Q: How does a small protein grip a surface where exposed strand edges call for hydrogen bonds and greasy side chains lie among charged ones? The target is a bacterial AraC family transcriptional regulator, and the binder is an 82-residue minibinder.

Target: MSNKLPDEEVKLRRHHLVRCMKNFKTDIYFVSTFEPSTKSVDLLTVETFAGTVCKQTDSEMPKEWTINRGLYASFRYEGEWEHYPEWARNLYLMELPARGLARVNGSDIERFYYNENFVEIDSNNIVCEIFIPVRPV

Starting binder: KKYESGDKNGYGRYELGLSVLLEFVDERKEEIIRRAKSKEHLRSIVEDFVDGFEGEVKKDPKNKKILDKQLNKFIEELLKDY

Here is the predicted structure of the unmutated complex.
Amino acid sequence: MSNKLPDEEVKLRRHHLVRCMKNFKTDIYFVSTFEPSTKSVDLLTVETFAGTVCKQTDSEMPKEWTINRGLYASFRYEGEWEHYPEWARNLYLMELPARGLARVNGSDIERFYYNENFVEIDSNNIVCEIFIPVRPV
Amino acid sequence: KKYESGDKNGYGRYELGLSVLLEFVDERKEEIIRRAKSKEHLRSIVEDFVDGFEGEVKKDPKNKKILDKQLNKFIEELLKDY
């Protein structure tokens, strides 16, 4: 995750989240991947995938993937959508070091709790848990 | 757990590089300096942050050399403010 996302990316991210919540009526997980870019030695391509948790043995699964096992640090955010990105960016430089942790290669996971007001009346408030793959330092 | 994706290529695709990561550090350097317990701790905070994203890129020795040179230059300037 970068320290800045363009304003257009923040709007697209909100739009996508709302669409997923409308479609599935449940908590939505964003899984972000970080892959070396073929364009330059110092660049990573960051992609975010939206999904839900499969709960039933008979459930149809059009596509599935497995989150890597390992140690994750979790942080809970309750607040306005617009302030979430800055809050999240500070976790990597402020909260992880304070806890004696450092991020390791892996996928960052964001669980957005279903919120009818966010979906139906464009409420600005969210509840999110973010999970960062980490190691002790 | 199993997760369902609606998009093969993902959403929110963008590029992230060392210069952007270091801008993030620079924007918050006063707070990071204030929280650091020593010069060695300050260095480790920045190094661990960068390696948390760029670590896989650094597995190639040529990439590691390039990235470490740029990172060390940044850290040496940062340490002057500690």

A: Every structure and binding outcome here is computed rather than measured. Each step is compared with the parent, the best design so far, and its mutations carry forward only if it improves on that parent.

Q: Does the N63→W variant bind more tightly than the parent?

A: No, just as tightly, by prediction. On binder helix 3, tryptophan keeps target V41 and adds D42, but binder V57 and L67 lose contacts, perhaps cancelling the gain.

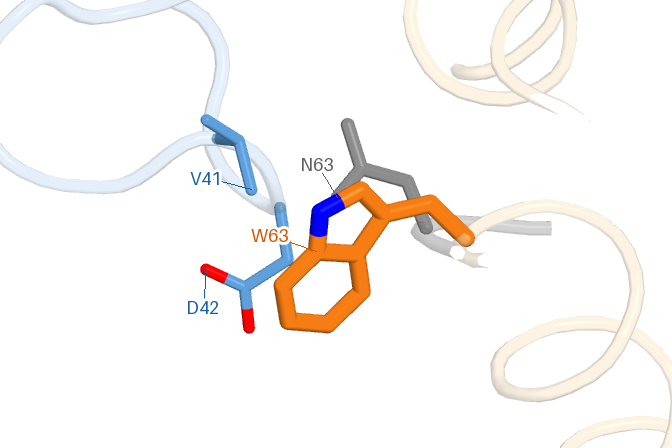
N63→W beside target V41 and D42, with the old side chain gray, the new orange and target residues blue. Here and below, any dashes link polar atoms that lie close in one sampled model; some don't hold up in repeat predictions, and the text doesn't count them.

Q: True or false: the N9→S variant and the parent bind about equally?

A: True, as modelled. This loop position only grazes the target with either side chain.

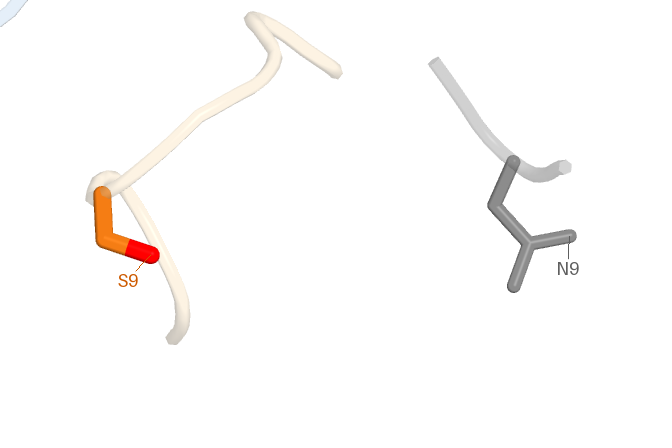
N9→S, with the old binder laid onto the new pose and no target residue close enough to draw.

Q: Does E27→D strengthen or weaken the complex?

A: Neither, predictions say. The shorter acid on helix 1 gives up a faint touch on target N3. Elsewhere, a salt bridge forms and a hydrogen bond disappears.

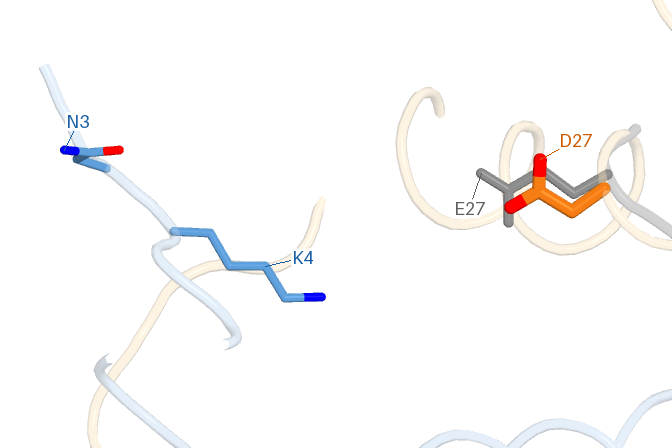
E27→D near target N3 and K4.

Q: Is Y14→F with V25→W likely to gain or lose affinity?

A: It is predicted to lose a great deal, and cannot be placed reliably. In the parent, Y14 pairs its strand backbone with target V46 and rests against L5, while binder V25 meets target L93. The missing hydroxyl or the added bulk could be responsible.

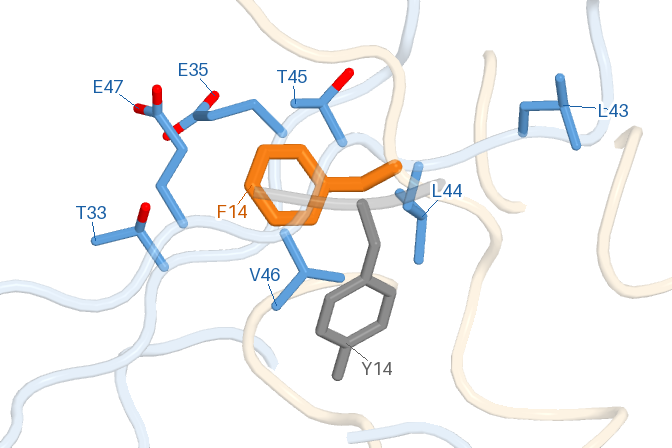
Y14→F laid onto the parent's pose, near target L44, T45 and V46.

Q: Is F24→Y with I32→L bad news for binding?

A: No, the prediction is good news, and this becomes the parent. On helix 1, Y24 keeps the ring's contacts with target N3, R89 and L93, adding hydrogen bonds to N90 and the R89 backbone. Binder L32 covers target L93 and M94 as isoleucine does. The hydroxyl plausibly suits this patch's polar rim, but neither mutation is tested alone.

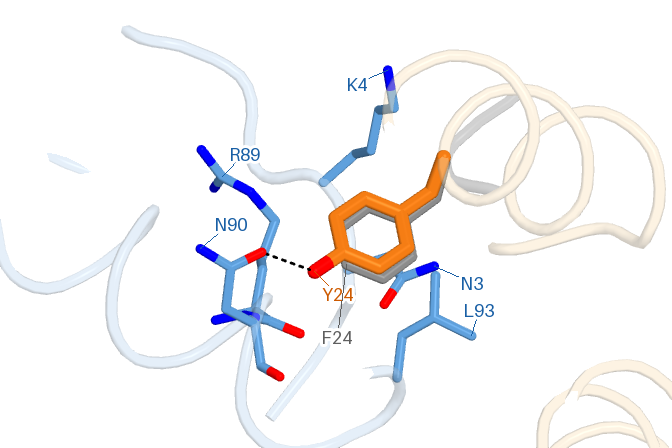
F24→Y among target N3, R89, N90 and L93.

Q: Does N9→Y with Y14→W bind more tightly than the parent?

A: No, far less tightly in the model, with no dependable pose. Binder N9 is peripheral, whereas Y14 nestles against target S2, L5 and V46. Tryptophan may not fit there, though Y9 could contribute.

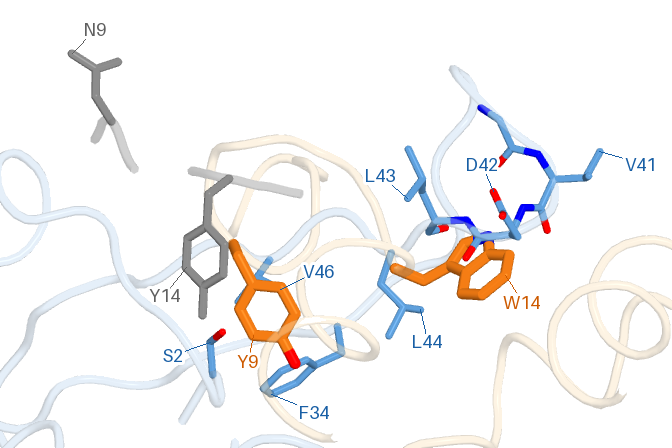
Y14→W and N9→Y laid onto the parent's pose, with target S2, F34, L44 and V46.

Q: True or false: K1→S with V20→D leaves binding about equal?

A: False; predicted binding improves, and both mutations carry forward. The contacts don't explain why. Binder S1 loses lysine's packing against target V53 and backbone bond to I67, and position 20 has no stable target contact before or after.

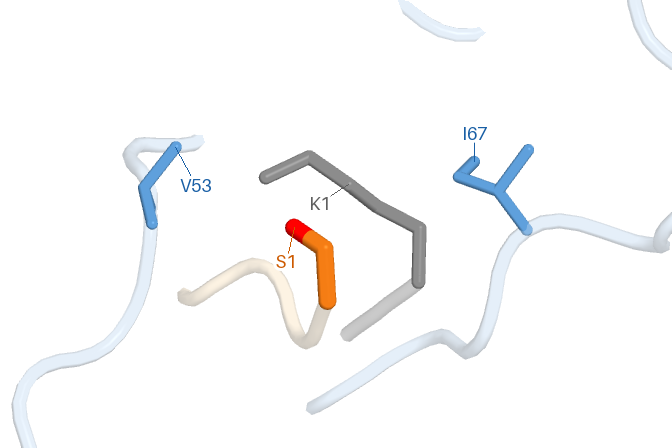
K1→S near target V53 and I67.

Q: Does E54→R strengthen or weaken the complex?

A: Neither, as computed. On helix 2, glutamate only skims target D42 and L44. Arginine bonds to the D42 backbone and leans on L44, but binder Y3 and L16 lose some packing.

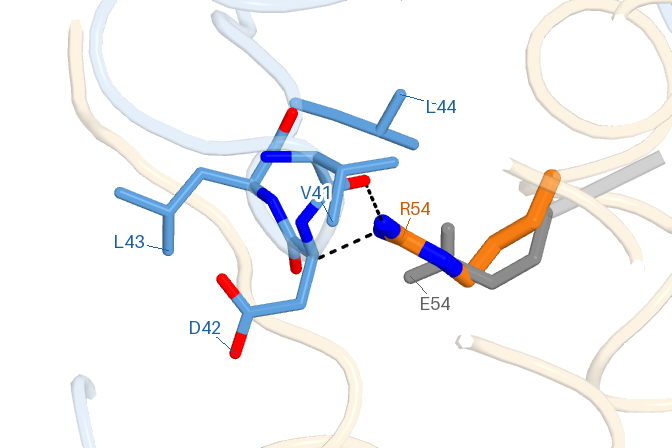
E54→R beside target D42, L43 and L44.

Q: Should G10→L with V25→I gain or lose affinity?

A: Predicted affinity probably holds. L10 gives the loop new contacts with target E47 and F49, and binder I25 keeps target L93. The pose shifts, however, and other packing is lost.

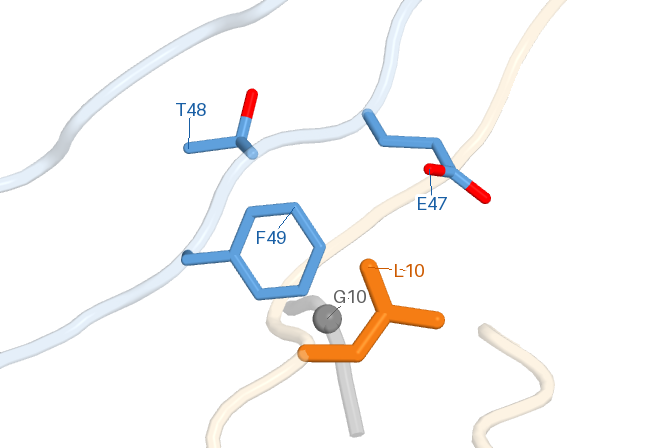
G10→L beside target E47, T48 and F49.

Q: Is S5→Q bad news?

A: Neither good nor bad, by prediction. This loop residue trades a backbone hydrogen bond with target K63 for packing against F49, K63 and W65.

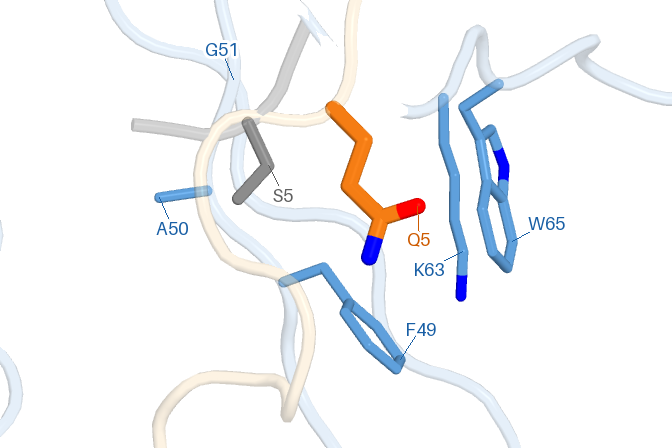
S5→Q among target F49, K63 and W65.

Q: Does Y11→R with L16→I tighten binding?

A: No, modelled binding is just as tight. R11 gives up tyrosine's packing against target H16, F49 and A50, while binder I16 preserves the backbone bond to target L44. A new salt bridge from binder E15 to target K39 may compensate.

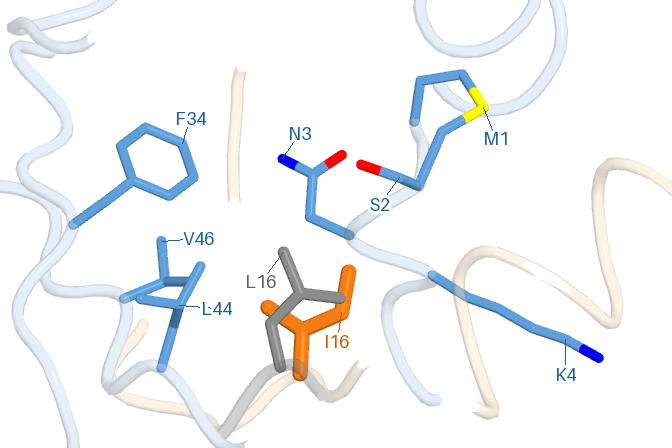
L16→I near target N3, L44 and V46.

Q: True or false: the F49→E variant binds about as well as the parent?

A: False; it is predicted to bind far worse, with no trustworthy pose. The parent's F49, on helix 2, lies against target Y92 and L93. Glutamate removes that ring and would put a charge in a greasy patch, probably at a steep cost in shed water.

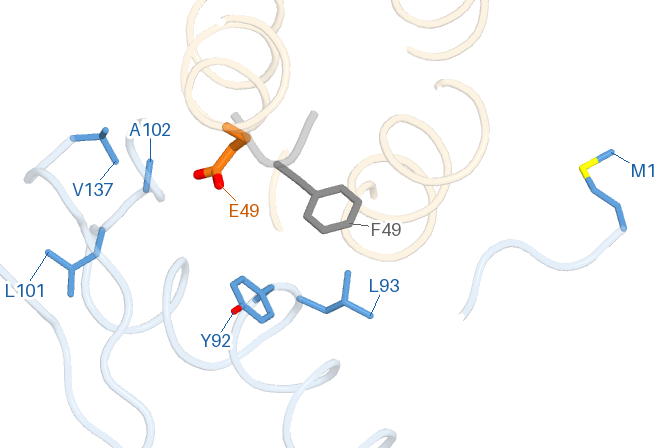
Binder F49→E near target Y92 and L93.

Q: Does E54→F strengthen or weaken the complex?

A: It strengthens the modelled complex and joins the parent. Where glutamate hardly makes contact, phenylalanine lies across target D42, L43 and L44. Covering this partly nonpolar stretch seems to matter, since removing the negative charge with arginine brings no gain.

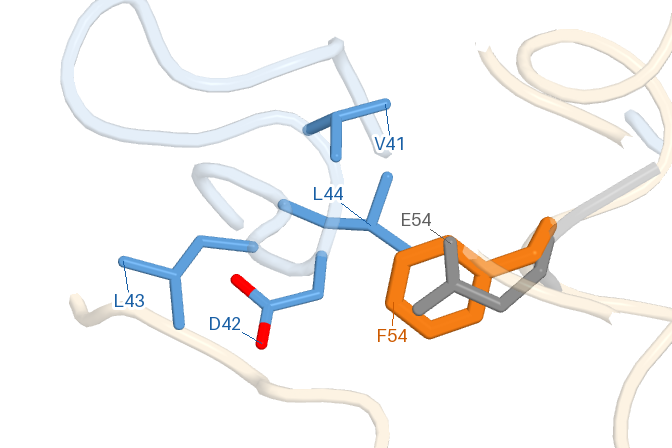
E54→F beside target D42, L43 and L44.

Q: Is F49→M with G52→E likely to gain or lose affinity?

A: A large loss is expected. Binder M49 keeps target L93 but loses Y92, and binder E52 adds a side chain against target R103. Helix 2 also loses its packing on target P97 and A102, suggesting poorer seating from either mutation or both.

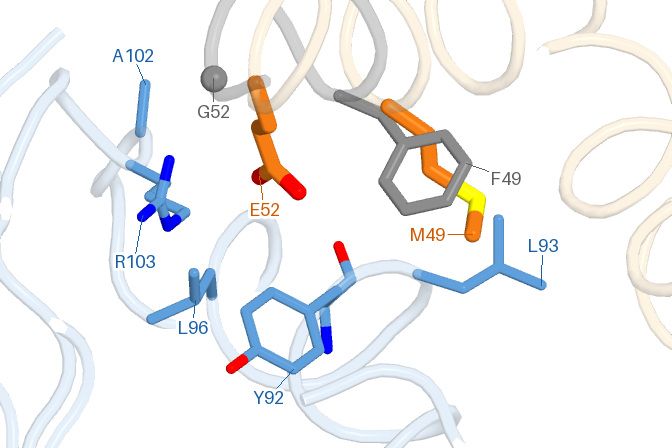
G52→E and F49→M near target Y92, L93 and R103.

Q: Is R35→Y with F54→Y bad news?

A: Neither good nor bad, as predicted. On helix 1, position 35 swaps target M94 for A98. Binder Y54 gains a hydrogen bond to the target's D42 backbone but loses L43, apparently an even exchange overall.

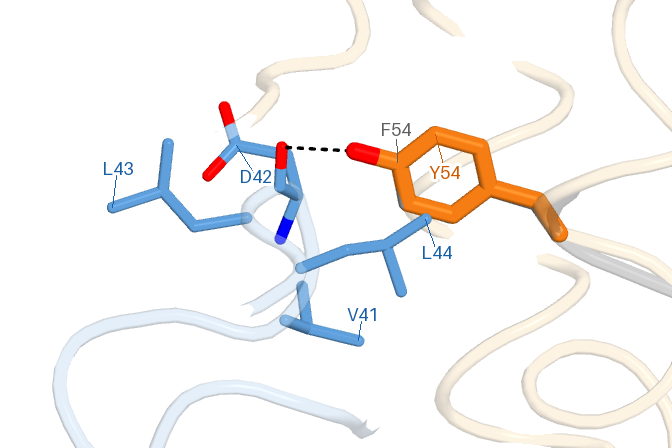
F54→Y beside target D42, L43 and L44.

Q: Does the E15→R variant bind more tightly?

A: No, just as tightly in the model. This strand residue loses its hydrogen bond to target S37 and salt bridge to K39. Those links may be worth little because water competes for them.

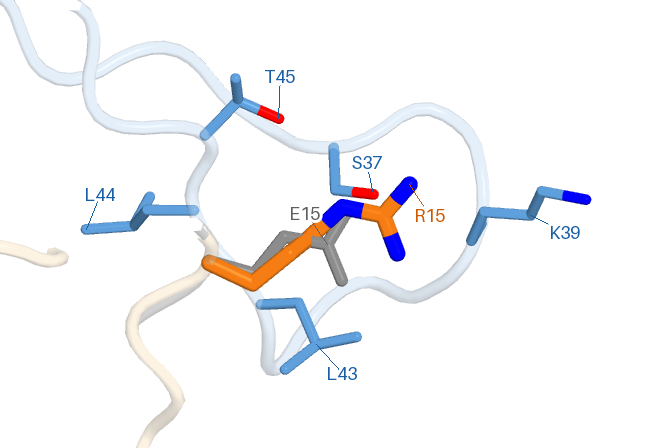
E15→R near target S37, K39 and T45.

Q: True or false: E4→M with L18→R leaves binding about equal?

A: True, by prediction. Unlike the loosely placed glutamate, M4 settles against target Y29, W65 and I67, and binder R18 adds a salt bridge to target D42. Helix 3 loses contacts with target V41 and D42, possibly offsetting both.

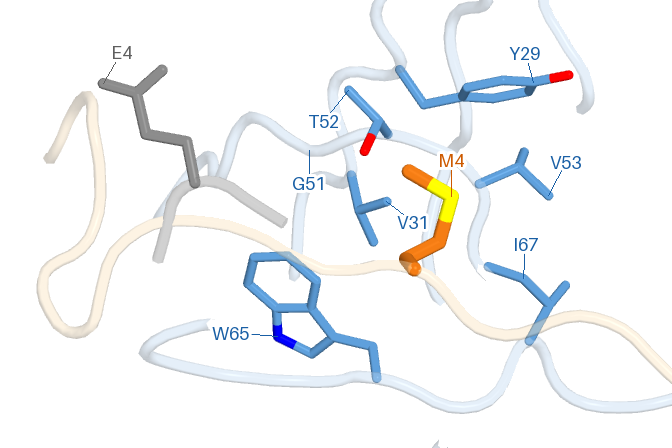
E4→M near target Y29, W65 and I67, with the old binder laid onto the new pose.

Q: Does G52→S with L67→I strengthen or weaken the complex?

A: It weakens the predicted complex. S52 keeps the backbone bond to target R103 and presses against it, while binder F53 loses its contact there. On helix 3, I67 lets go of target D42. Crowding at position 52 is plausible, but not isolated.

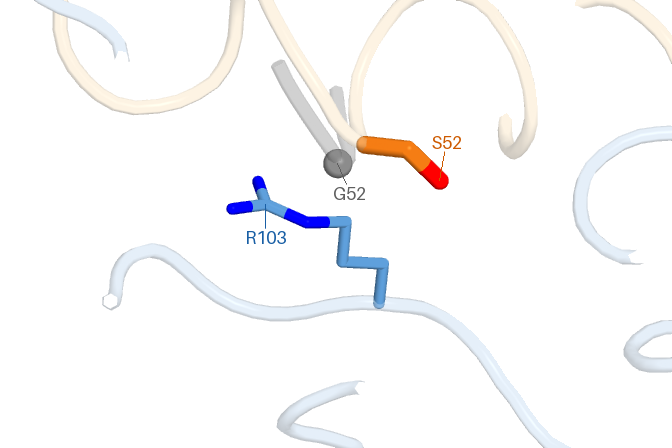
G52→S beside target R103.

Q: Which design ranks best overall?

A: The one carrying K1→S, V20→D, F24→Y, I32→L and E54→F. It is predicted to bind far better than the start, with a confidently modelled interface.

Final binder: SKYESGDKNGYGRYELGLSDLLEYVDERKEELIRRAKSKEHLRSIVEDFVDGFFGEVKKDPKNKKILDKQLNKFIEELLKDY

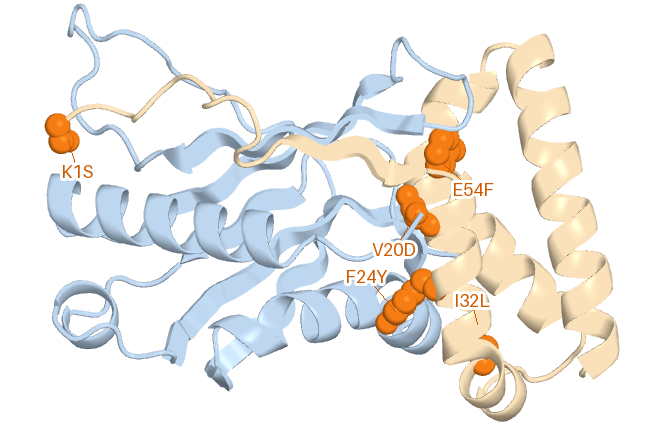
The final complex, with the target pale blue, the binder pale orange and side chains that differ from the start as orange spheres.

Q: What does this target want from a binder?

A: The predictions favor backbone pairing flanked by nonpolar packing. Binder G12, Y14, L16 and L18 hydrogen-bond to the backbones of target T48, V46, L44 and D42. Binder V25, L32, F49 and F53 cover the patch around target Y92, L93 and M94, and an aromatic ring at binder position 54 suits the stretch from target D42 to L44. At the polar rim, binder Y24 and R28 engage target E86 in the final model.

They disfavor an acid in place of binder F49. They also favor keeping binder Y14 and G52, although that evidence comes only from paired mutations. Extra contacts from the binder's early loop or helix 3 bring no clear predicted gain, and often coincide with losses elsewhere.